The target is a DUF938 domain-containing protein from a Gammaproteobacteria bacterium.

Target sequence: MIDLLGNNEDLSRVDAIVCINVAHIVAWTGVERLFSIAANILESRGVLYFYGPYRYPDRTLEPSNVAFDRWLKEHNPVSGIRDYAAVESLAESSGFTLGGDRSMPSNNRSIWWVRETPAQQNDR

Starting antibody Fv, with heavy (HC) and light (LC) chains each numbered sequentially: VH: QVQLTESGPGLVAPSQSLSITCTVSGFELSSHKMHWVRQPPGKGLEWLVVIFGHGIKAYNSALKSRLSISKDNSKSQVFLKMNSLQTDDTAMYYCARLNKPDYWGQGTTLTVSS VL: DIELTQSPATLSVTPGDSVSLSCRASQSVSSWLHWYQQKSHESPRLLIKYASQSISGIPSRFSGSGSGTDFTLSINSVETEDFGMYFCQQLFSSQYTFGGGTKLEIK

Co-folded model of the target and the binder:
């Protein structure tokens, strides 16, 4: 059990974390906390996987996702579809590199982030 | 070792197009964002455009209609094109990897003059 | 678009002085702000990443602080090699904006 707003210091290290429909539900501070927790508990080259919708700078957000984003914000003003560029900056600052980004049904994405090795972190 | 080298035309007439190539070595373009940044003489840095490792692009909103970026991962080259040049486009043009760590080319000067 | 305002525009100091350079964002950029140094006739180089994180090979006299909209680059005991331009850049949006710069010059 991971508490996005709480203390998770004693968690065992793992190879992967799977987040399905989390990033657009929790507040942005929760997304930040998720990357922090992931950096602490993932092994080197471990994977943080996200499934859900994203907004991209070189694409118009799909009509279904525009409607979904509105619905999310009406139900909780801190929810919303996240900008890929903001998430990418957060991942890099947290010691993660993009592993892949795949189109999924219903205008969703599978995006996974790979925890950097000690050698990659020392170069930064 | 990481190296970035810009090559461009140097002098261009107004209303013409700029094409600049950034050739990189020491890393894979598929794994890093690449930026173009310019600096007019005696002035500050102006961010122009980025191409992400997997091909997503973002443009300076004020210049978007005149800019394009592309790359060839296998040739380790990033290409900048800018249309409808005017004299205030005169600047040093840099390609850069702005993180992990940062690397900048030495820049290539563009002068836009009749 | 997010605007970054750097102040002062010029800062004249004697070597050995400690100084602070300001960068203010028009809206929150969280901690997603970088500081660069540019010496005369050189390309810029990264000094501080993500508001306050150090960079290997950068002297420890450089440090950064702040979050949200107000950011500071501090140089403890300025050396003659530190004179030049300093720029901030935000990475919170896909408009990777630079500030207008602060010139650090000898008094």
């Amino acid at each position: 059990m991971i508490d996005l707003l709480g203390n998770n210091e004693d968690l065992s290290r793992v190879d992967a974390i799977v987040c399905i429909n989390v990033a657009h539900i929790v507040a942005w501070t929760g997304v930040e906390r998720l990357f922090s927790i992931a950096a602490n508990i993932l092994e080197s080259r471990g994977v943080l996987y996200f499934y859900g919708p994203y907004r991209y700078p070189d694409r118009t957000l799909e009509p279904s996702n525009v409607a979904f984003d509105r619905w999310l914000k009406e139900h909780n003003p801190v929810s919303g579809i996240r900008d890929y560029a903001a998430v990418e900056s957060l991942a890099e600052s947290s010691g993660f590199t993009l592993g892949g980004d795949r189109s999924m049904p219903s205008n969703n994405r599978s995006i996974w982030w790979v925890r950097e090795t000690p050698a990659q972190q020392n170069d930064r | 070792q990481v190296q970035l080298t810009e090559s461009g035309p140097g002098l261009v007439a107004p209303s013409q197009s700029l094409s600049i190539t950034c050739t990189v070595s020491g890393f894979e373009l598929s794994s890093h964002k690449m930026h173009w940044v310019r600096q007019p003489p005696g002035k500050g840095l102006e961010w122009l455009v980025v191409i992400f490792g997997h091909g997503i692009k973002a443009y300076n909103s004020a210049l978007k209609s005149r800019l394009s970026i592309s790359k060839d991962n296998s040739k380790s080259q990033v290409f900048l094109k800018m249309n409808s040049l005017q004299t205030d486009d005169t600047a040093m043009y840099y390609c850069a990897r702005l993180n992990k760590p940062d690397y900048w080319g030495q820049g290539t000067t563009l002068t836009v003059s009749s | 678009d997010i605007e970054l305002t750097q102040s002062p525009a010029t800062l004249s100091v004697t070597p050995g002085d400690s100084v602070s350079l300001s960068c203010r964002a028009s809206q929150s950029v969280s901690s997603w702000l970088h500081w660069y140094q540019q010496k005369s006739h050189e390309s810029p180089r990264l000094l501080i990443k993500y508001a306050s994180q150090s960079i290997s090979g950068i002297p420890s006299r450089f440090s950064g602080s702040g979050s949200g909209t107000d950011f500071t680059l501090s140089i403890n005991s300025v050396e003659t090699e530190d004179f030049g331009m300093y720029f901030c850049q935000q990475l919170f949006s896909s408009q990777y904006t630079f500030g207008g710069g602060t010139k650090l010059e000898i008094k």

Every structure and effect described here is a computed prediction, and none has been confirmed by experiment.

## Variant 1: HC position 101

HC P101L ranks about level with the starting design, which remains the current lead. In CDR-H3, proline rests against target Asp123, whereas leucine lies against Arg124. HC Arg97 gains a salt bridge to target Asp123, but HC Asn99 loses its hydrogen bond to target Glu92, so the changes may cancel.

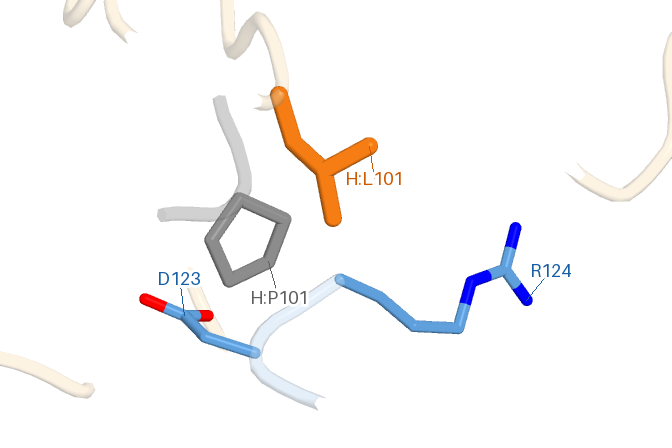
HC P101L beside target Asp123 and Arg124, with the old side chain gray, the new one orange and target residues blue. Throughout, dashed lines are the polar contacts of just the one model drawn; the description keeps to bonds found in a majority of the models.

## Variant 2: LC position 54

LC S54T has a neutral predicted effect and is not kept. Neither serine nor threonine makes lasting contact with the target from this CDR-L2 position.

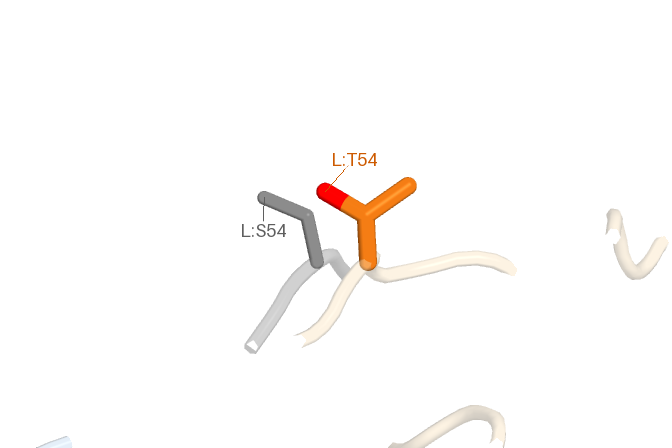
LC S54T, with no target residue near enough to draw.

## Variant 3: HC positions 52, 55 and 100, LC position 94

HC F52P+G55N+K100L with LC S94G underperforms badly in silico. It yields no reliable binding arrangement, so only the old contacts can be read. The mutations remove the HC Phe52 ring from target Tyr84 and Glu88, and the HC Lys100 charge that pairs with target Glu116. Either could matter, but their effects cannot be separated from the rest.

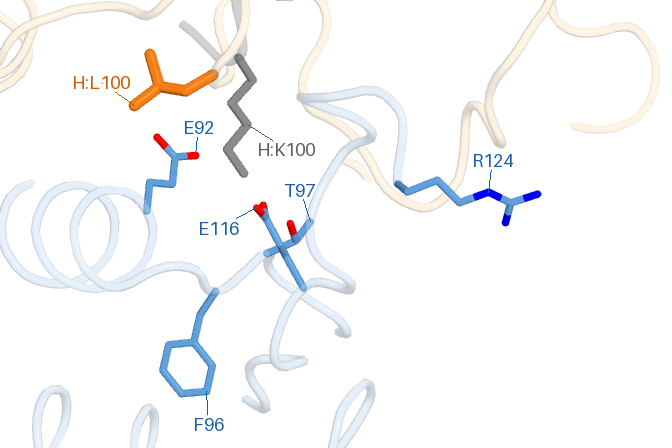
HC K100L with target Glu92, Glu116 and Arg124.

## Variant 4: HC positions 31 and 56

HC S31N+I56S gives a predicted gain and becomes the current lead. In CDR-H1, Asn31 hydrogen-bonds to the backbone of target strand residue Leu98, which serine did not engage. In CDR-H2, Ile56 lay against the target's Tyr56–Asp58 loop, while the smaller Ser56 only grazes it. HC Phe52 also gains contact with target Ala85. The new bond, the reduced bulk or both may be responsible.

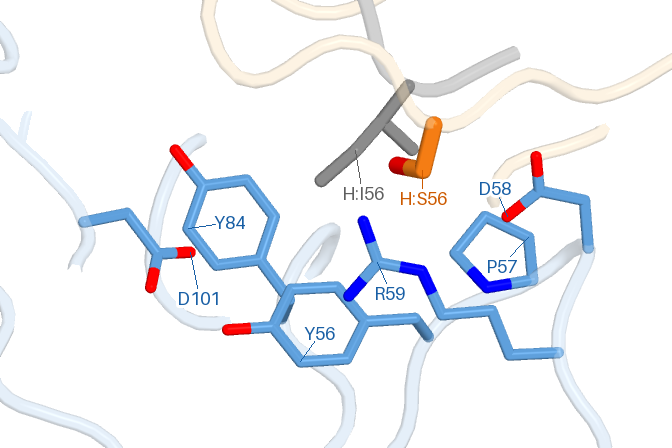
HC I56S beside target Tyr56, Pro57, Asp58 and Arg59.

## Variant 5: HC position 57

HC K57T leaves the ranking essentially unchanged, and lysine stays. Both residues hydrogen-bond to target Asp58 through their backbone, and threonine adds a side-chain bond. The backbone interaction, which needs no particular side chain, seems sufficient.

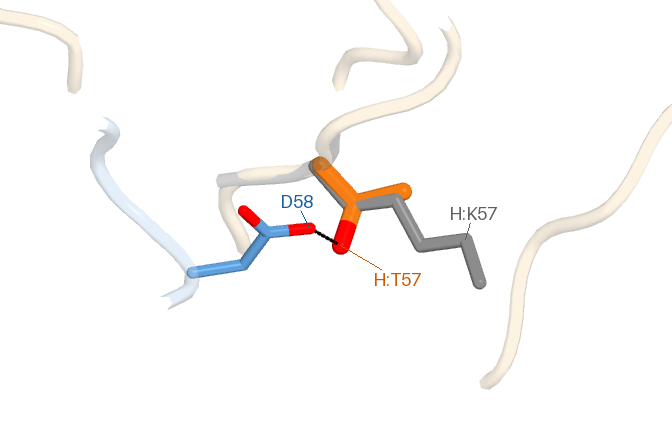
HC K57T beside target Asp58.

## Variant 6: HC position 55, LC position 32

HC G55R with LC W32P ranks lower than the current lead. HC position 55 only brushes target Asp58 either way. In CDR-L1, however, Trp32 covers target helix residues Ser89 and Leu90, while proline scarcely reaches Ser89. The backbone hydrogen bond from LC Leu91 to target Ser89 also disappears. Losing the broad ring is the likelier cause, though it is not tested alone.

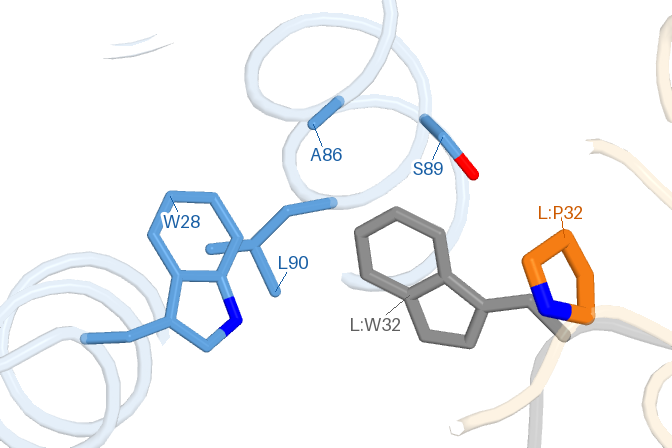
LC W32P near target Ser89 and Leu90.

## Variant 7: HC position 32

For HC H32R, the predicted effect is negative. Histidine and arginine both just skim target Thr97, but neighbouring HC Asn31 trades its hydrogen bond to the target Leu98 backbone for simple packing. The longer, charged side chain may disturb how CDR-H1 sits.

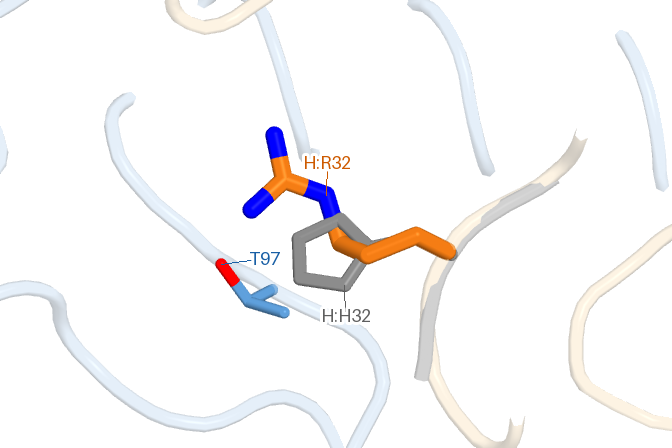
HC H32R beside target Thr97.

## Variant 8: LC position 94

LC S94D produces a predicted loss. Both residues make only glancing contact with target Pro57 and Ala85 from CDR-L3, so the contacts offer no explanation. A negative charge may be unwelcome on a target face that carries Asp58 and Glu88.

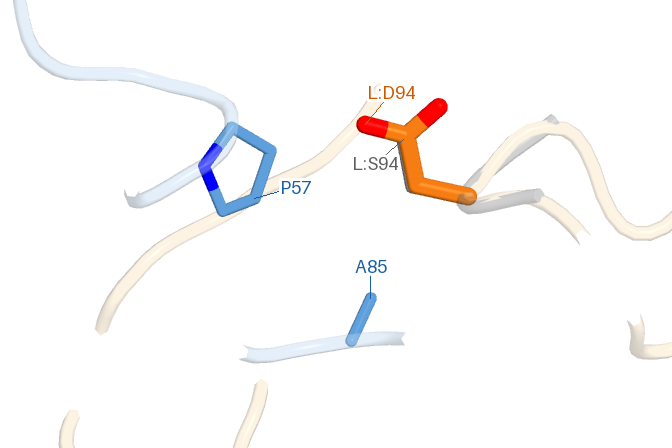
LC S94D near target Pro57 and Ala85.

## Variant 9: HC positions 30 and 31

HC S30D+N31I performs on a par with the current lead in silico and is set aside. Asp30 has no lasting target contact, and Ile31 packs against target Leu98 instead of bonding to its backbone. Hydrogen bonds appear from HC His54 to target Arg59 and from LC Tyr50 to target Glu92. The Asn31 bond therefore looks replaceable when other contacts compensate.

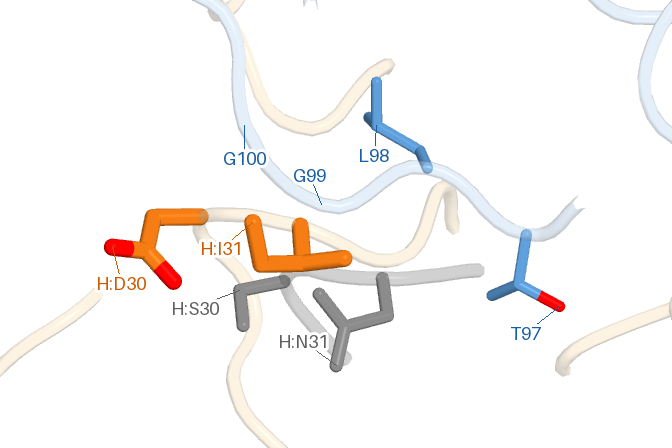
HC S30D+N31I along target Thr97 to Gly100.

## Variant 10: HC position 56

HC S56T ranks far lower. Threonine presses against target Tyr56, Pro57 and Asp58 and hydrogen-bonds to Arg59, all of which serine only grazes. These added contacts do not explain the drop. Threonine branches close to the backbone, like the original isoleucine, and that shape may fit poorly here. A fuller interface is not necessarily a better one.

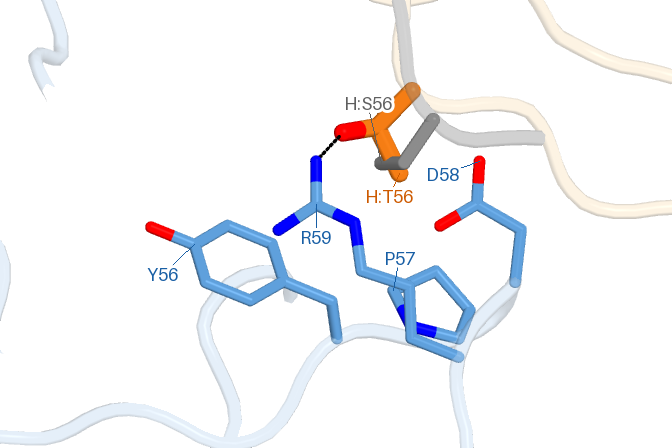
HC S56T against target Tyr56, Pro57, Asp58 and Arg59.

## Variant 11: HC positions 52 and 56

HC F52L+S56A brings a large predicted loss, with no dependable model of the complex. In the current lead, HC Phe52 spans target Pro57, Tyr84, Ala85 and Glu88. Leucine is hydrophobic too but lacks the flat ring, which may be the problem. Removing the Ser56 hydroxyl could also contribute.

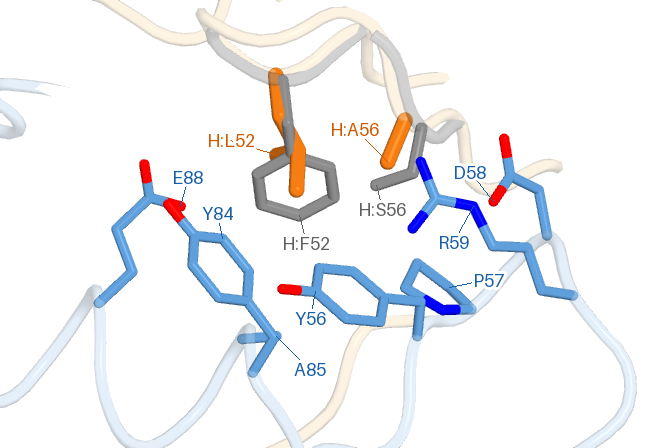
HC F52L+S56A near target Pro57, Tyr84, Ala85 and Glu88.

## Variant 12: HC position 30, LC position 56

HC S30T with LC S56K makes no clear difference to the ranking and is not adopted. HC position 30 stays at the fringe of target Leu98. LC Lys56 gives up serine's contact with target Arg124 and merely brushes Asn122. Both sites appear peripheral.

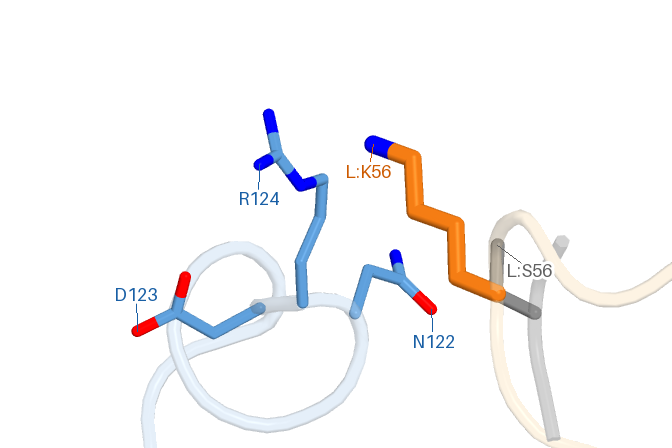
LC S56K near target Asn122, Asp123 and Arg124.

## Variant 13: HC positions 52 and 56

The predicted effect of HC F52H+S56E is strongly negative, and the binder's placement becomes uncertain. Histidine offers a smaller, more polar ring to the patch around target Tyr84, while glutamate puts a negative charge where serine sat near target Asp58. Either could be to blame.

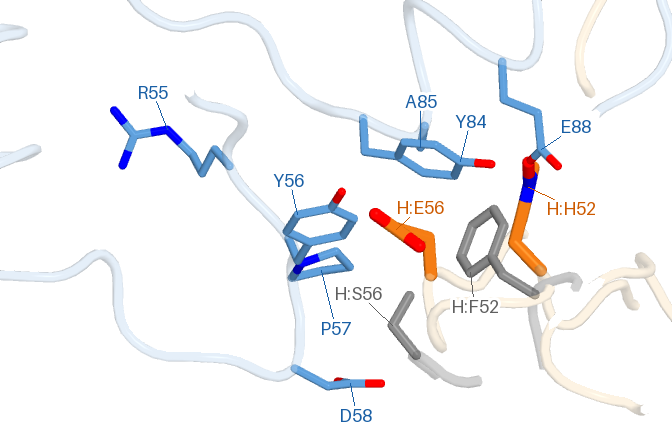
HC F52H+S56E near target Asp58, Tyr84 and Glu88.

## Variant 14: LC position 92

LC F92L outperforms the current lead in silico and replaces it. Neither residue at this CDR-L3 position holds a contact with the target, but LC Trp32 now reaches target Ser93. The benefit is presumably indirect, perhaps because the smaller leucine lets the tryptophan settle against the helix.

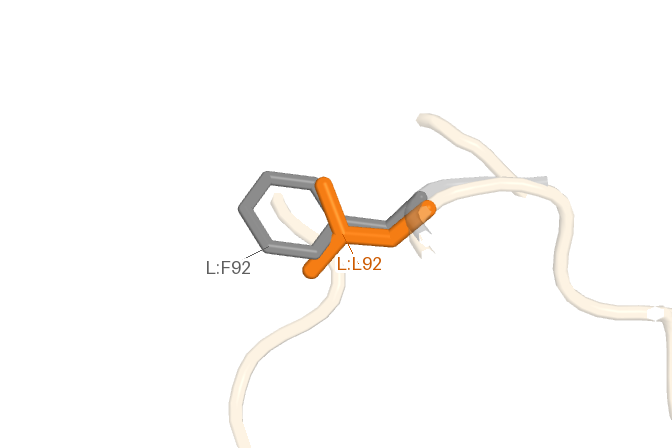
LC F92L, with no target residue within drawing range.

## Variant 15: HC positions 52, 54, 98 and 99

HC F52Y+H54N+L98S+N99S ranks higher, and the whole set is carried forward. Tyr52 keeps an aromatic ring on target Tyr84, Ala85 and Glu88. Asn54 still contacts target Tyr84 and Asp101, as histidine did, and adds a hydrogen bond to Asp101, a good partner for its amide.

In CDR-H3, Ser98 just reaches target Glu92, and Ser99 preserves asparagine's hydrogen bond to it. HC Lys33 also regains the packing against target Glu88 seen in the starting design. Polar groups plausibly suit this acidic surface, but no single mutation can take the credit.

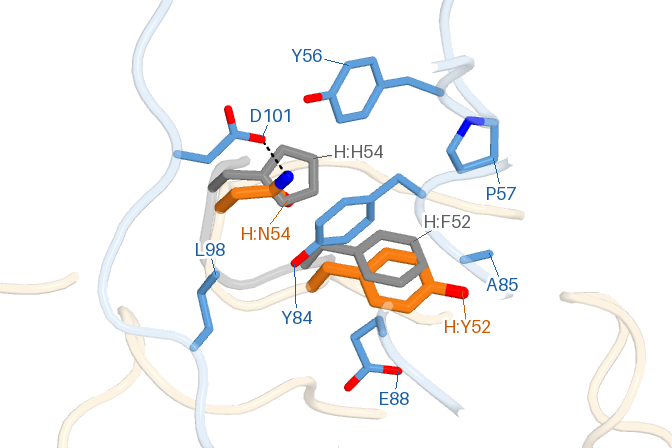
HC F52Y+H54N with target Tyr84, Ala85, Glu88 and Asp101.

## Variant 16: HC positions 52 and 56

HC Y52K+S56L underperforms by a wide margin in silico. Lys52 forms a salt bridge with target Glu88 but abandons Tyr84 and Ala85. Leu56 fills in against the target's Tyr56–Asp58 loop and Tyr84, while the hydrogen bonds from HC Asn31 and Lys57 to the target disappear. The new charge pair apparently cannot offset the missing ring, the added bulk or both.

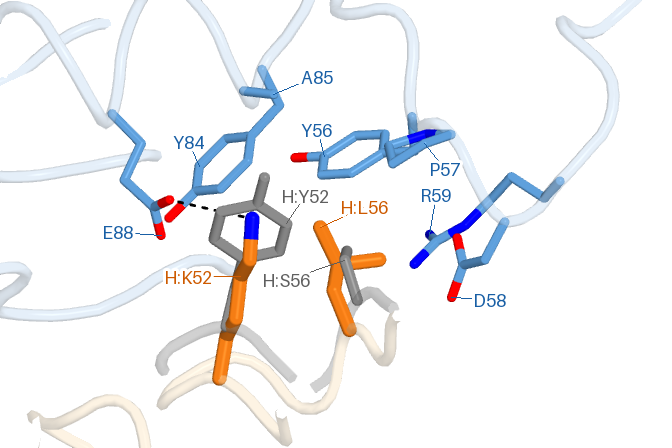
HC Y52K+S56L near target Tyr56, Asp58, Tyr84 and Glu88.

## Variant 17: HC position 33

With HC K33N, the predicted loss is large, and the current lead stands. Lysine in CDR-H1 forms salt bridges with target Glu88 and Glu92, a helical turn apart. The shorter, neutral asparagine manages only a hydrogen bond to Glu88, and the binder shifts position. Lysine's charge and reach seem to anchor the complex.

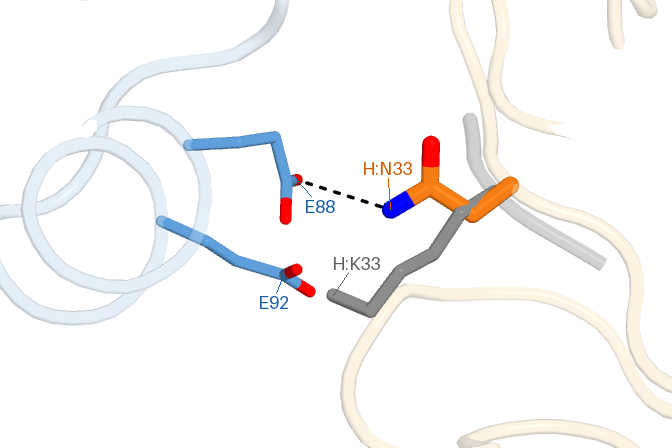
HC K33N facing target Glu88 and Glu92.

## The resulting design

The best design is variant 15, which carries HC S31N+F52Y+H54N+I56S+L98S+N99S and LC F92L. It ranks far higher than the starting design, and its interface is predicted with confidence.

Final sequence: VH: QVQLTESGPGLVAPSQSLSITCTVSGFELSNHKMHWVRQPPGKGLEWLVVIYGNGSKAYNSALKSRLSISKDNSKSQVFLKMNSLQTDDTAMYYCARSSKPDYWGQGTTLTVSS VL: DIELTQSPATLSVTPGDSVSLSCRASQSVSSWLHWYQQKSHESPRLLIKYASQSISGIPSRFSGSGSGTDFTLSINSVETEDFGMYFCQQLLSSQYTFGGGTKLEIK

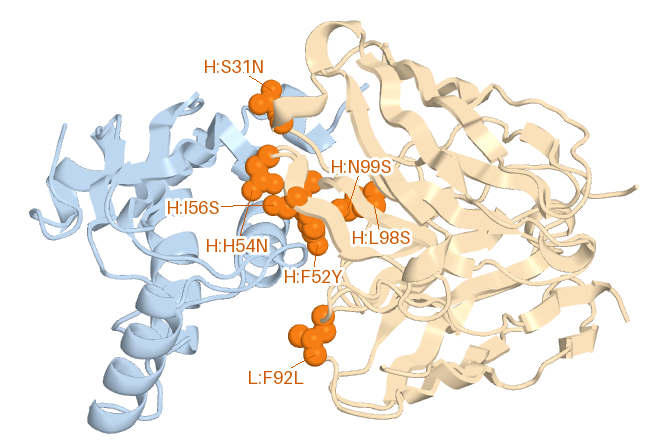
The final complex, with the target pale blue, the binder pale orange and side chains that differ from the start as orange spheres.

## What this target wants

The predictions favor a binder centred on the target helix running from Tyr84 to Ser93. The clearest requirement is a long, positive side chain at HC 33, facing target Glu88 and Glu92. Phenylalanine or tyrosine at HC 52 covers target Tyr84 and Ala85, and tryptophan at LC 32 covers target Ser89 and Ser93. The evidence for these rings comes from combined mutations and is less direct.

Around this core, the favored design uses compact polar residues: HC Asn31 at the target Leu98 backbone, HC Asn54 at target Asp101 and HC Ser99 at target Glu92. HC Arg97 and Lys100 pair with target Asp123 and Glu116. Serine is preferred at HC 56, and leucine over phenylalanine at LC 92, although neither presses on the target.

The predictions argue against removing the charge at HC 33, giving up the rings at HC 52 or LC 32, enlarging HC 56 even to threonine, and placing arginine at HC 32 or aspartate at LC 94.